Q: The target is an HTH dtxR-type domain-containing protein from Thermotogae: MGISESLEDYLKSVYQIQIEKDFARVKDVVEILGVKTSSVISALKKLSENGLVDYEKYRYIRLTQAGLMQASLLFEKHNSLKTFLEEVLYIESRKAGELAHGLEHHLNQELLTKMEAVTRFFAEDPELLKKLQTYVDDYEKESQVTLDRQESGKVYRVEAVRGDPELKRRLLSMGVLPGTEIFLEAIAPLGDPIEIKVRGYRLSLRKKEARAVVVESI

The starting nanobody is: QGQLVESGGGLVQPGGSLRLSCADAGDLFAFVPMAWYRQAPGKERELVARIFPFGRTYYADFVKGRFTISRDNAKSTLYLQMNSLKPEDTAMYYCARGLQWSPRGPSPPYWGQGTRVTVSA

In silico complex, binder last:
Amino acid sequence: MGISESLEDYLKSVYQIQIEKDFARVKDVVEILGVKTSSVISALKKLSENGLVDYEKYRYIRLTQAGLMQASLLFEKHNSLKTFLEEVLYIESRKAGELAHGLEHHLNQELLTKMEAVTRFFAEDPELLKKLQTYVDDYEKESQVTLDRQESGKVYRVEAVRGDPELKRRLLSMGVLPGTEIFLEAIAPLGDPIEIKVRGYRLSLRKKEARAVVVESI
Amino acid sequence: QGQLVESGGGLVQPGGSLRLSCADAGDLFAFVPMAWYRQAPGKERELVARIFPFGRTYYADFVKGRFTISRDNAKSTLYLQMNSLKPEDTAMYYCARGLQWSPRGPSPPYWGQGTRVTVSA
């Protein structure tokens, strides 16, 4: 039985309230979701038409058995995602919860089962988990070796210029060559273009061009 | 909603076993996450294990395979099998019904009264 992502959020809200208070009221759902009363009533009507809630105007709201089953699965998916993000990828607990909420509607059971298996594998071997997390940290650090991934306001030394011969020739003619110091002056809001200062004058590089410049922090 | 009643606690020697039970008088047992928490004197309550309606389980790191959470939906009863008990497992053990997290932040569970487990030489 499929319902929209929006309706799933309403279903989860009623489930949460029912677990805490035995019954939900429209005002409780309004408070949790921060939406208009009319939106809540419209969603409850659609959920009732799908056999997931028992709702009549001016009465308590309760999930049907089908609604309880579907909502409990959504929360189980949420918990599995949050646990993976938090314990394997060491994302901060609040942010892990927010990401899990954003992702849960889009993931199938196969992927969630595999993620849980990975989580349990590492939970049983803390030394191996630590090794993985160190590897991930190093990978992230190494992926910041090109100019397009550096912070503005710092000086870097060009170690190499890579890419096809035409790109290399262009960068060389602009003064971007091995051994040269460059100042990363600014990065546009979309990450492109990247403005640098080299040998006393300014250049604008597209992100693709900056990706060809391998740098070392001074 | 219905009361949670724990039983099965007691005094046991290190290396021993206990089985805790929690009867749920409510009508939502089959559809809600259930958990065991514990609280040693002077410490905060901490999660021991959780079980979801479809059988997925989670255990705190300190459990290390020694405890097994299970549920019997026909009897509305939650269990915790505790093996290889250590003195540091001494605590009040609480049955809990509810969610650990909600979109609005932490969601406090509904608690039972607890059952005492003492592990001493």

A: All structures and binding changes here are a model's predictions for each variant, not measurements.

Q: Numbering each chain sequentially, what do the binder mutations F54W and L99G do?

A: They are predicted to weaken binding. Originally, F54 in CDR2 rests against target M69 and L73, and L99 in CDR3 against target Y15, Q16 and F75. The variant cannot be placed reliably. Tryptophan may crowd one patch, or glycine may leave the other uncovered. The starting sequence remains the working design.

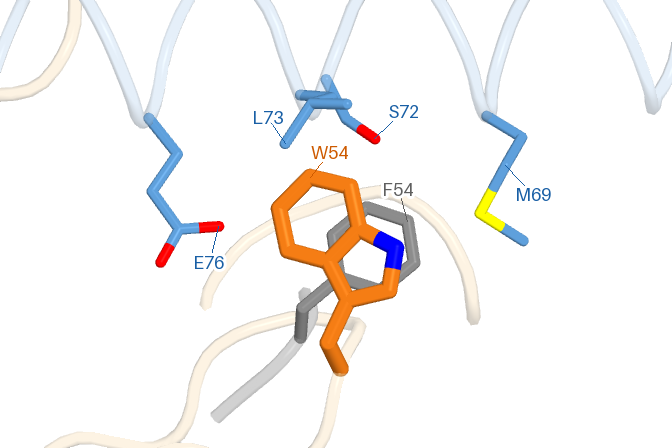
F54W near target M69, S72, L73 and E76, with the old side chain gray, the new one orange and target residues blue. Here and below, any dashes link polar atoms that lie close in one sampled model; only those that persist from model to model count as bonds in the text.

Q: What about R56H with R104I?

A: This pair is predicted to strengthen binding, and both mutations enter the working design. In CDR2, H56 gives up arginine's salt bridges to target E76 and E116 but touches and hydrogen-bonds to both, the E76 bond involving backbone. In CDR3, I104 loses hydrogen bonds to the target backbone at E31 and I32, keeps touching I32 and adds S13 and Q16. Binder F54 also gains a backbone hydrogen bond to E76, and binder P103 meets target H78. A closer fit may outweigh the lost charge pairing, though neither mutation can be credited alone.

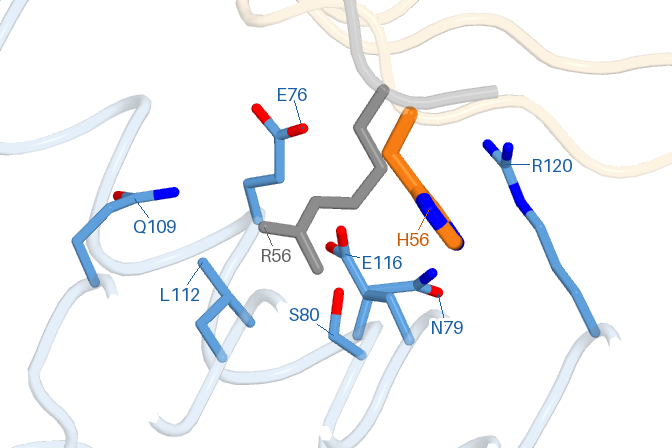
R56H beside target E76, S80 and E116.

Q: How do Y58H and L99Y fare?

A: They are predicted to be very harmful and are dropped. CDR2 position 58 has no consistent target contact before or after, and binder residue 99 touches target F75 either way. The contacts don't explain the loss, although a rigid, hydroxyl-bearing ring might fit less well than leucine.

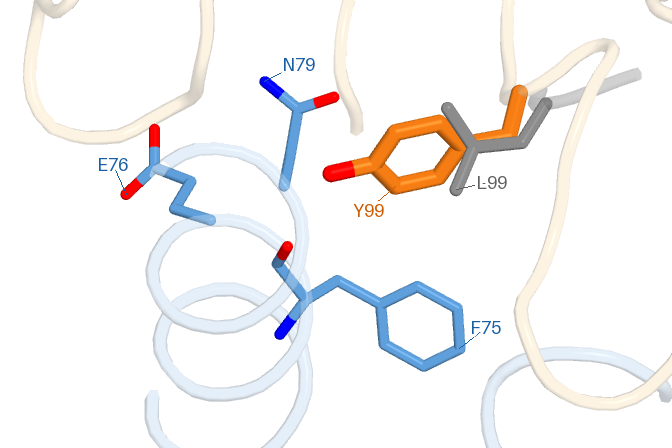
L99Y with target F75, E76 and N79.

Q: And L28F with L99Q?

A: Binding is predicted to weaken sharply, so neither is kept. L28 in CDR1 lies against target I19 and L68, and binder L99 against target F75, all hydrophobic partners. No dependable pose emerges for the variant. Phenylalanine could be too bulky for its site, or glutamine too polar.

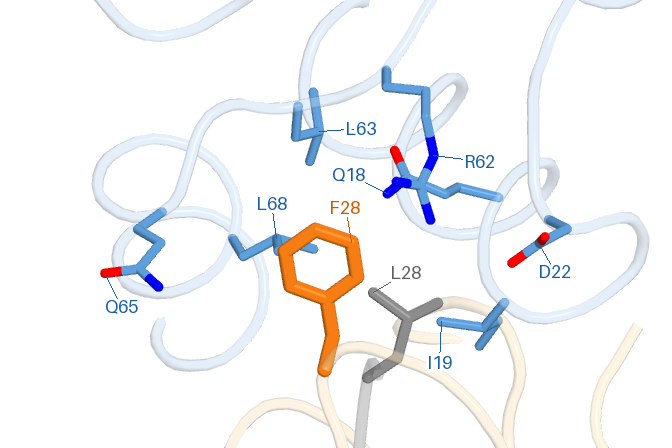
L28F, laid onto the earlier design's pose, near target Q18, I19 and L68.

Q: What happens with F54I and P103G?

A: This step is predicted to be strongly harmful and is discarded. Binder F54 contacts target L73 and E76, while P103 in CDR3 sits against target F75 and H78. The variant's placement is uncertain, so its contacts are unknown. Losing a flat aromatic face could matter, as could loosening the loop with glycine.

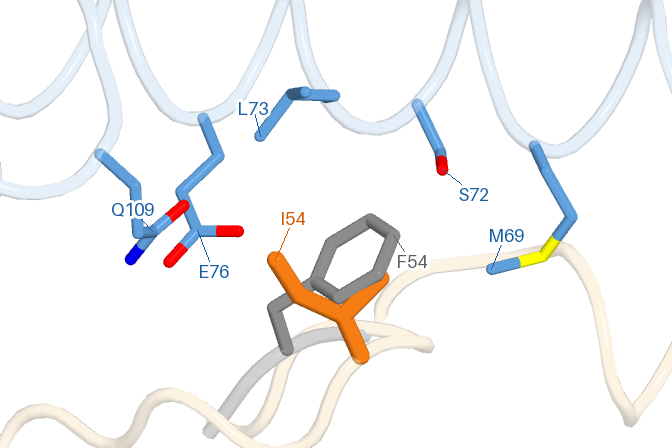
F54I among target M69, S72, L73 and E76.

Q: What does S107G do alone?

A: It is predicted to weaken binding, so serine stays. S107 in CDR3 touches target Q16 and hydrogen-bonds to E20, whereas glycine holds neither. CDR2 gains hydrogen bonds to target E76 and N79, but these apparently do not make up for losing the small polar side chain.

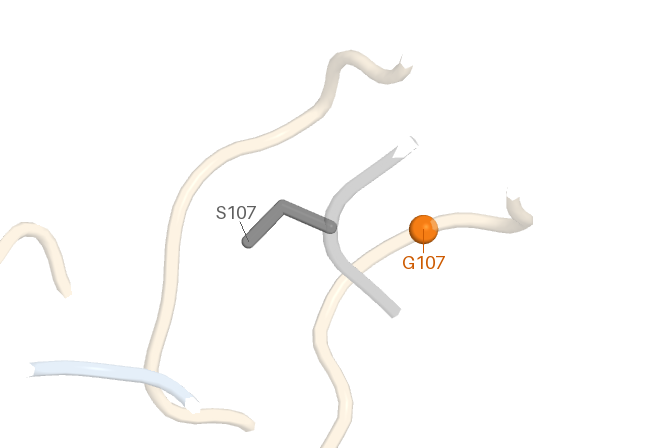
S107G, with the old binder laid onto the new pose and no target residue close enough to draw.

Q: And F31Y?

A: F31Y is predicted to be helpful and joins the working design. Either ring at this CDR1 position lies against target Q65, L68 and M69, with a backbone hydrogen bond to target Y15. These unchanged contacts leave the gain unexplained. Perhaps the hydroxyl suits the patch's polar edge while the ring preserves the packing.

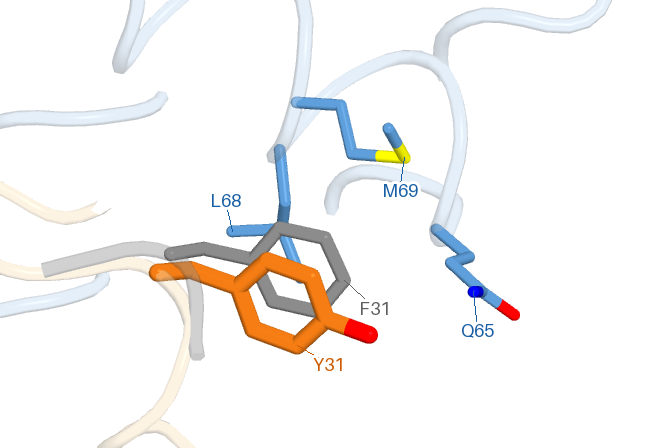
F31Y beside target Q65, L68 and M69.

Q: What comes of P103D?

A: It is predicted to weaken binding greatly, and proline is retained. Aspartate hydrogen-bonds to target H78 and touches G97, but gives up proline's packing against F75 and H78. Its neighbors suffer too: binder S102 loses target Q16 and F75, and binder I104 loses target S13. Proline probably both covers the aromatic patch and holds this stretch of CDR3 in shape.

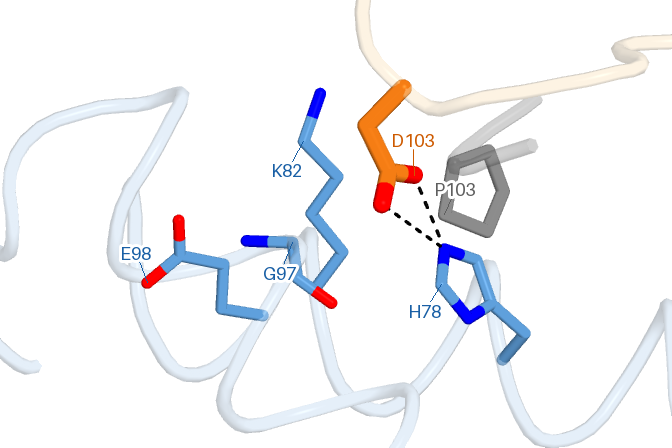
P103D near target H78, K82 and G97, with the old binder laid onto the new pose.

Q: What if H56R accompanies P103D?

A: The combination is also predicted to be very harmful and is set aside. Binder R56 regains salt bridges to target E76 and E116, and D103 forms one with target K82. However, binder F54 loses its S72 contact and backbone bond to E76, while L28 leaves target I19. The salt bridges do not rescue P103D, which could account for the loss by itself.

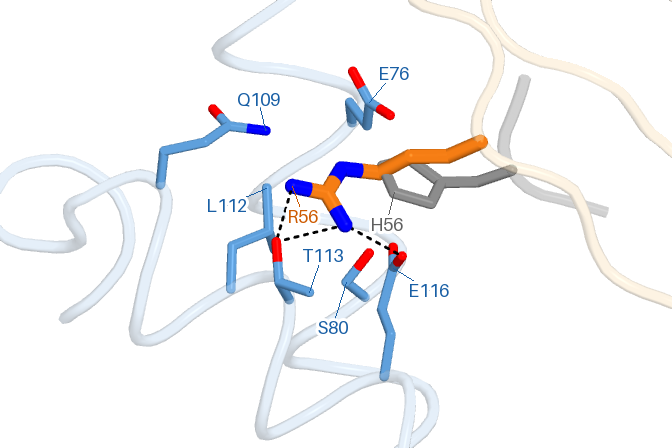
H56R with target E76, L112, T113 and E116.

Q: How about L28I and F54V?

A: Together they are predicted to weaken binding, leaving the working design unchanged. Binder I28 keeps leucine's partners, target I19 and L68. V54, however, only grazes target L73 and E76, losing the S72 contact and the backbone bond to E76. Binder L99 also loses target F75. Valine may be too short to replace the ring, though its effect is not isolated.

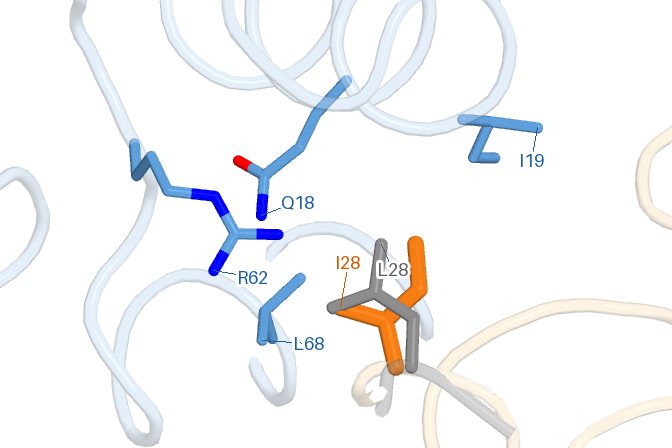
L28I near target Q18, I19, R62 and L68.

Q: What is the effect of P33I with H56A?

A: They are predicted to weaken binding substantially, and both are dropped. CDR1 position 33 only brushes target Y15 either way. Binder A56 keeps its hold on target E76 but no longer reaches E116, and binder L28 loses target I19. The shorter side chain, a CDR1 reshaped without proline, or both could be responsible.

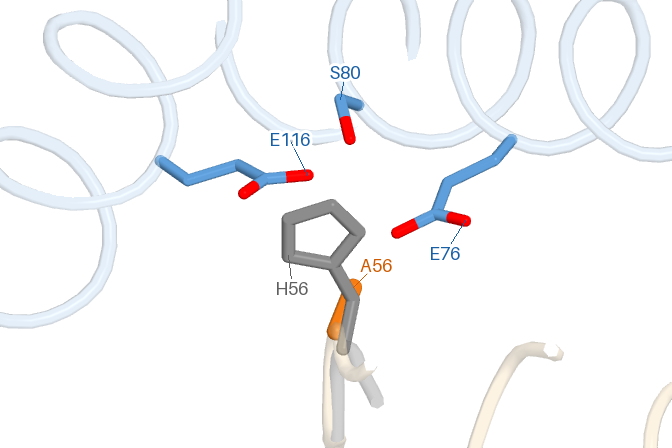
H56A beside target E76, S80 and E116.

Q: And D27G with Y31M?

A: This CDR1 pair is predicted to be highly harmful and is not kept. It removes the carboxylate that pairs with target R62 and the ring lying across target Q65, L68 and M69. Either loss is a plausible cause, but the variant has no trustworthy pose to inspect.

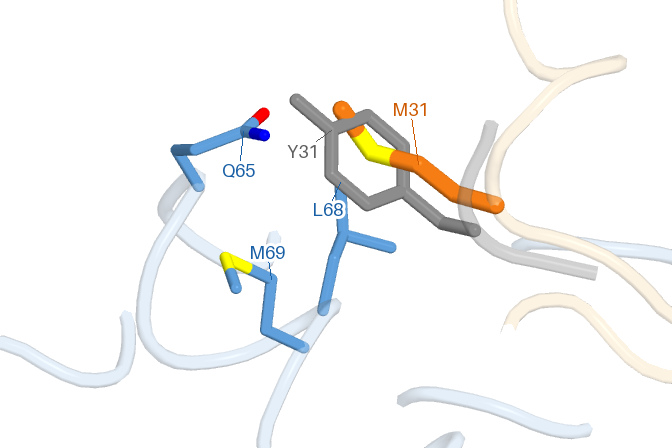
Y31M with target Q65, L68 and M69.

Q: What does V32I do?

A: It is predicted to weaken binding markedly, so valine stays. Both side chains at this CDR1 position touch target I19. Elsewhere, binder W101 gains target H78, while S102 loses packing against target F75 and S107 against Q16. The local contact offers no explanation, but one extra carbon might shift how the binder sits.

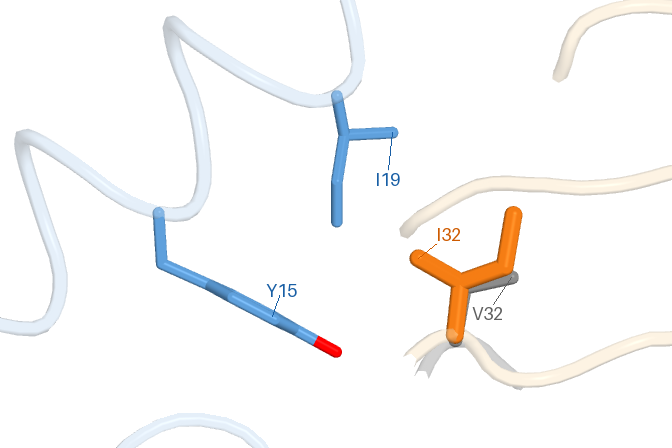
Binder V32I next to target Y15 and I19.

Q: How do H56K and S107H turn out?

A: They are predicted to be very harmful, and neither carries forward. Binder K56 forms salt bridges with target E76 and E116, and H107 hydrogen-bonds to target Q16 and E20. Yet binder positions 54 and 56 both lose their backbone bonds to E76, and F54 comes away from target S72 and E76. That close seating of CDR2 may matter more than the added polar contacts.

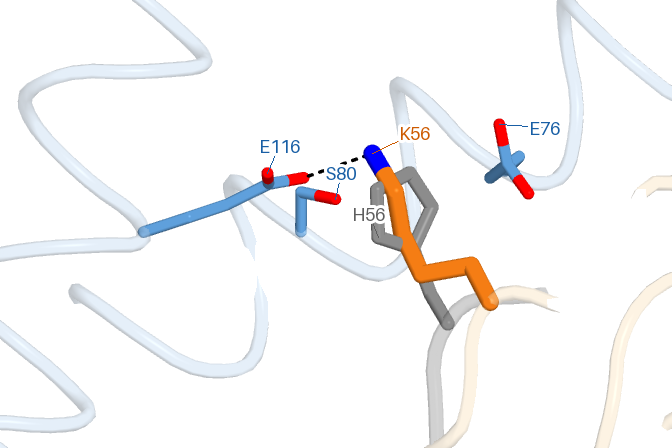
H56K near target E76, S80 and E116.

Q: What about H56Y with W101V?

A: This step is predicted to strengthen binding, and both mutations join the working design. Binder Y56 keeps the backbone bond to target E76 and lies against E76, S80 and E116, although histidine's hydrogen bond to E116 goes. In CDR3, W101 has no persistent contact, and V101 just skims target N79 and K82. Binder Y58 also gains target E87. A broader ring at 56 may help, as may less bulk at 101, but their shares cannot be separated.

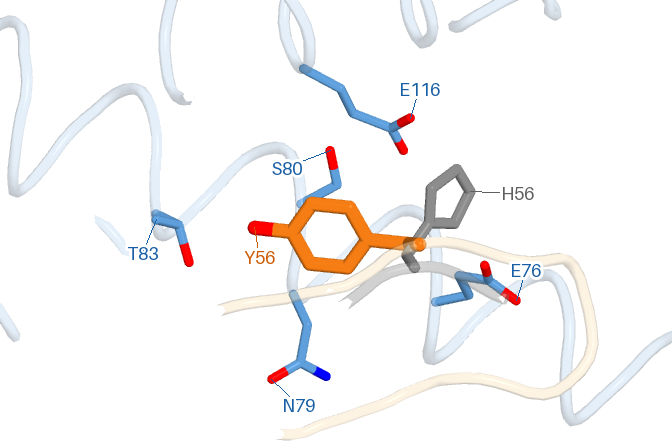
H56Y among target E76, N79, S80 and E116.

Q: What follows from F52R?

A: Binding is predicted to weaken sharply, so phenylalanine remains. Arginine at this CDR2 position still touches target E76 and N79, but binder F54, G55 and Y56 all lose their backbone hydrogen bonds to E76. This suggests that the ring supports the loop's position in a way a flexible, charged chain cannot.

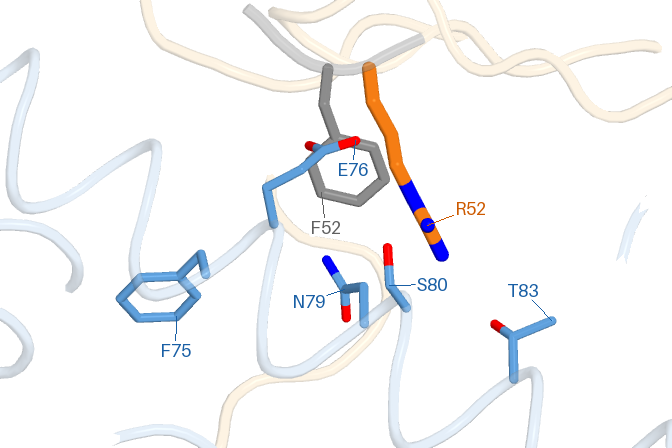
F52R beside target F75, E76 and N79.

Q: And F52R together with Y58N?

A: The pair is predicted to be strongly harmful and is discarded. Binder R52 now forms salt bridges with target E76 and E116, yet the same backbone bonds disappear. Binder N58 also loses tyrosine's contact with target T83 and its hydrogen bond to E87. Again, complementary charge seems a poor substitute for loop fit.

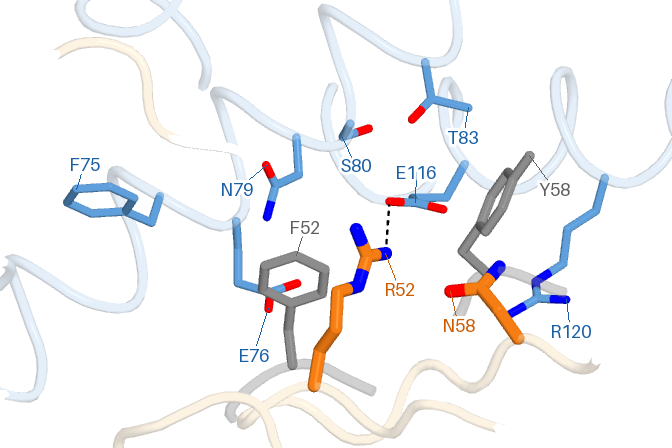
F52R and Y58N with target E76, N79, T83 and E116.

Q: Which design is best overall?

A: The one carrying F31Y, R56Y, W101V and R104I, which together are predicted to strengthen binding greatly over the start: QGQLVESGGGLVQPGGSLRLSCADAGDLFAYVPMAWYRQAPGKERELVARIFPFGYTYYADFVKGRFTISRDNAKSTLYLQMNSLKPEDTAMYYCARGLQVSPIGPSPPYWGQGTRVTVSA

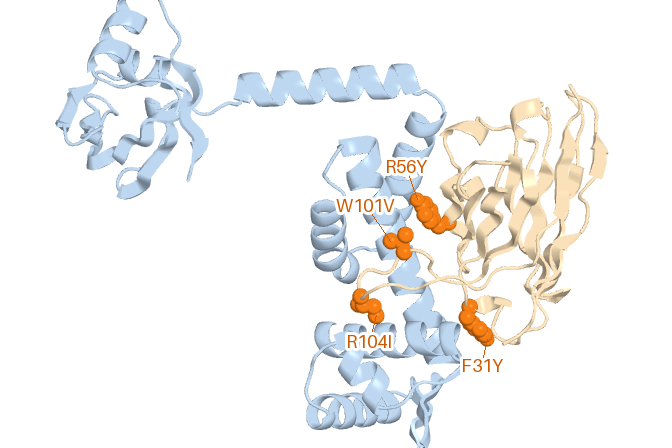
The whole final complex, with the target pale blue, the binder pale orange and side chains that differ from the start as orange spheres.

Q: What does this target want from a binder?

A: The predictions favor close packing across all three binder loops. In CDR1, that means tyrosine at 31 against target Q65, L68 and M69, with leucine at 28 and valine at 32 beside target I19. Even isoleucine at 32 is disfavored.

In CDR2, they favor aromatic rings at 52, 54, 56 and 58, with backbone hydrogen bonds from 54 through 56 to target E76. In CDR3, they favor leucine at 99 and proline at 103 against target F75, isoleucine at 104 against target I32, and serine at 107 bonding to target E20. Single mutations support the choices at 31, 32, 52, 103 and 107, while the others rest on pairs and are less certain.

The predictions argue against replacing contacting side chains with glycine, putting aspartate at 103, or placing arginine or lysine in CDR2 merely because the target is acidic there. In these models, such salt bridges repeatedly come with the loss of backbone bonds to target E76.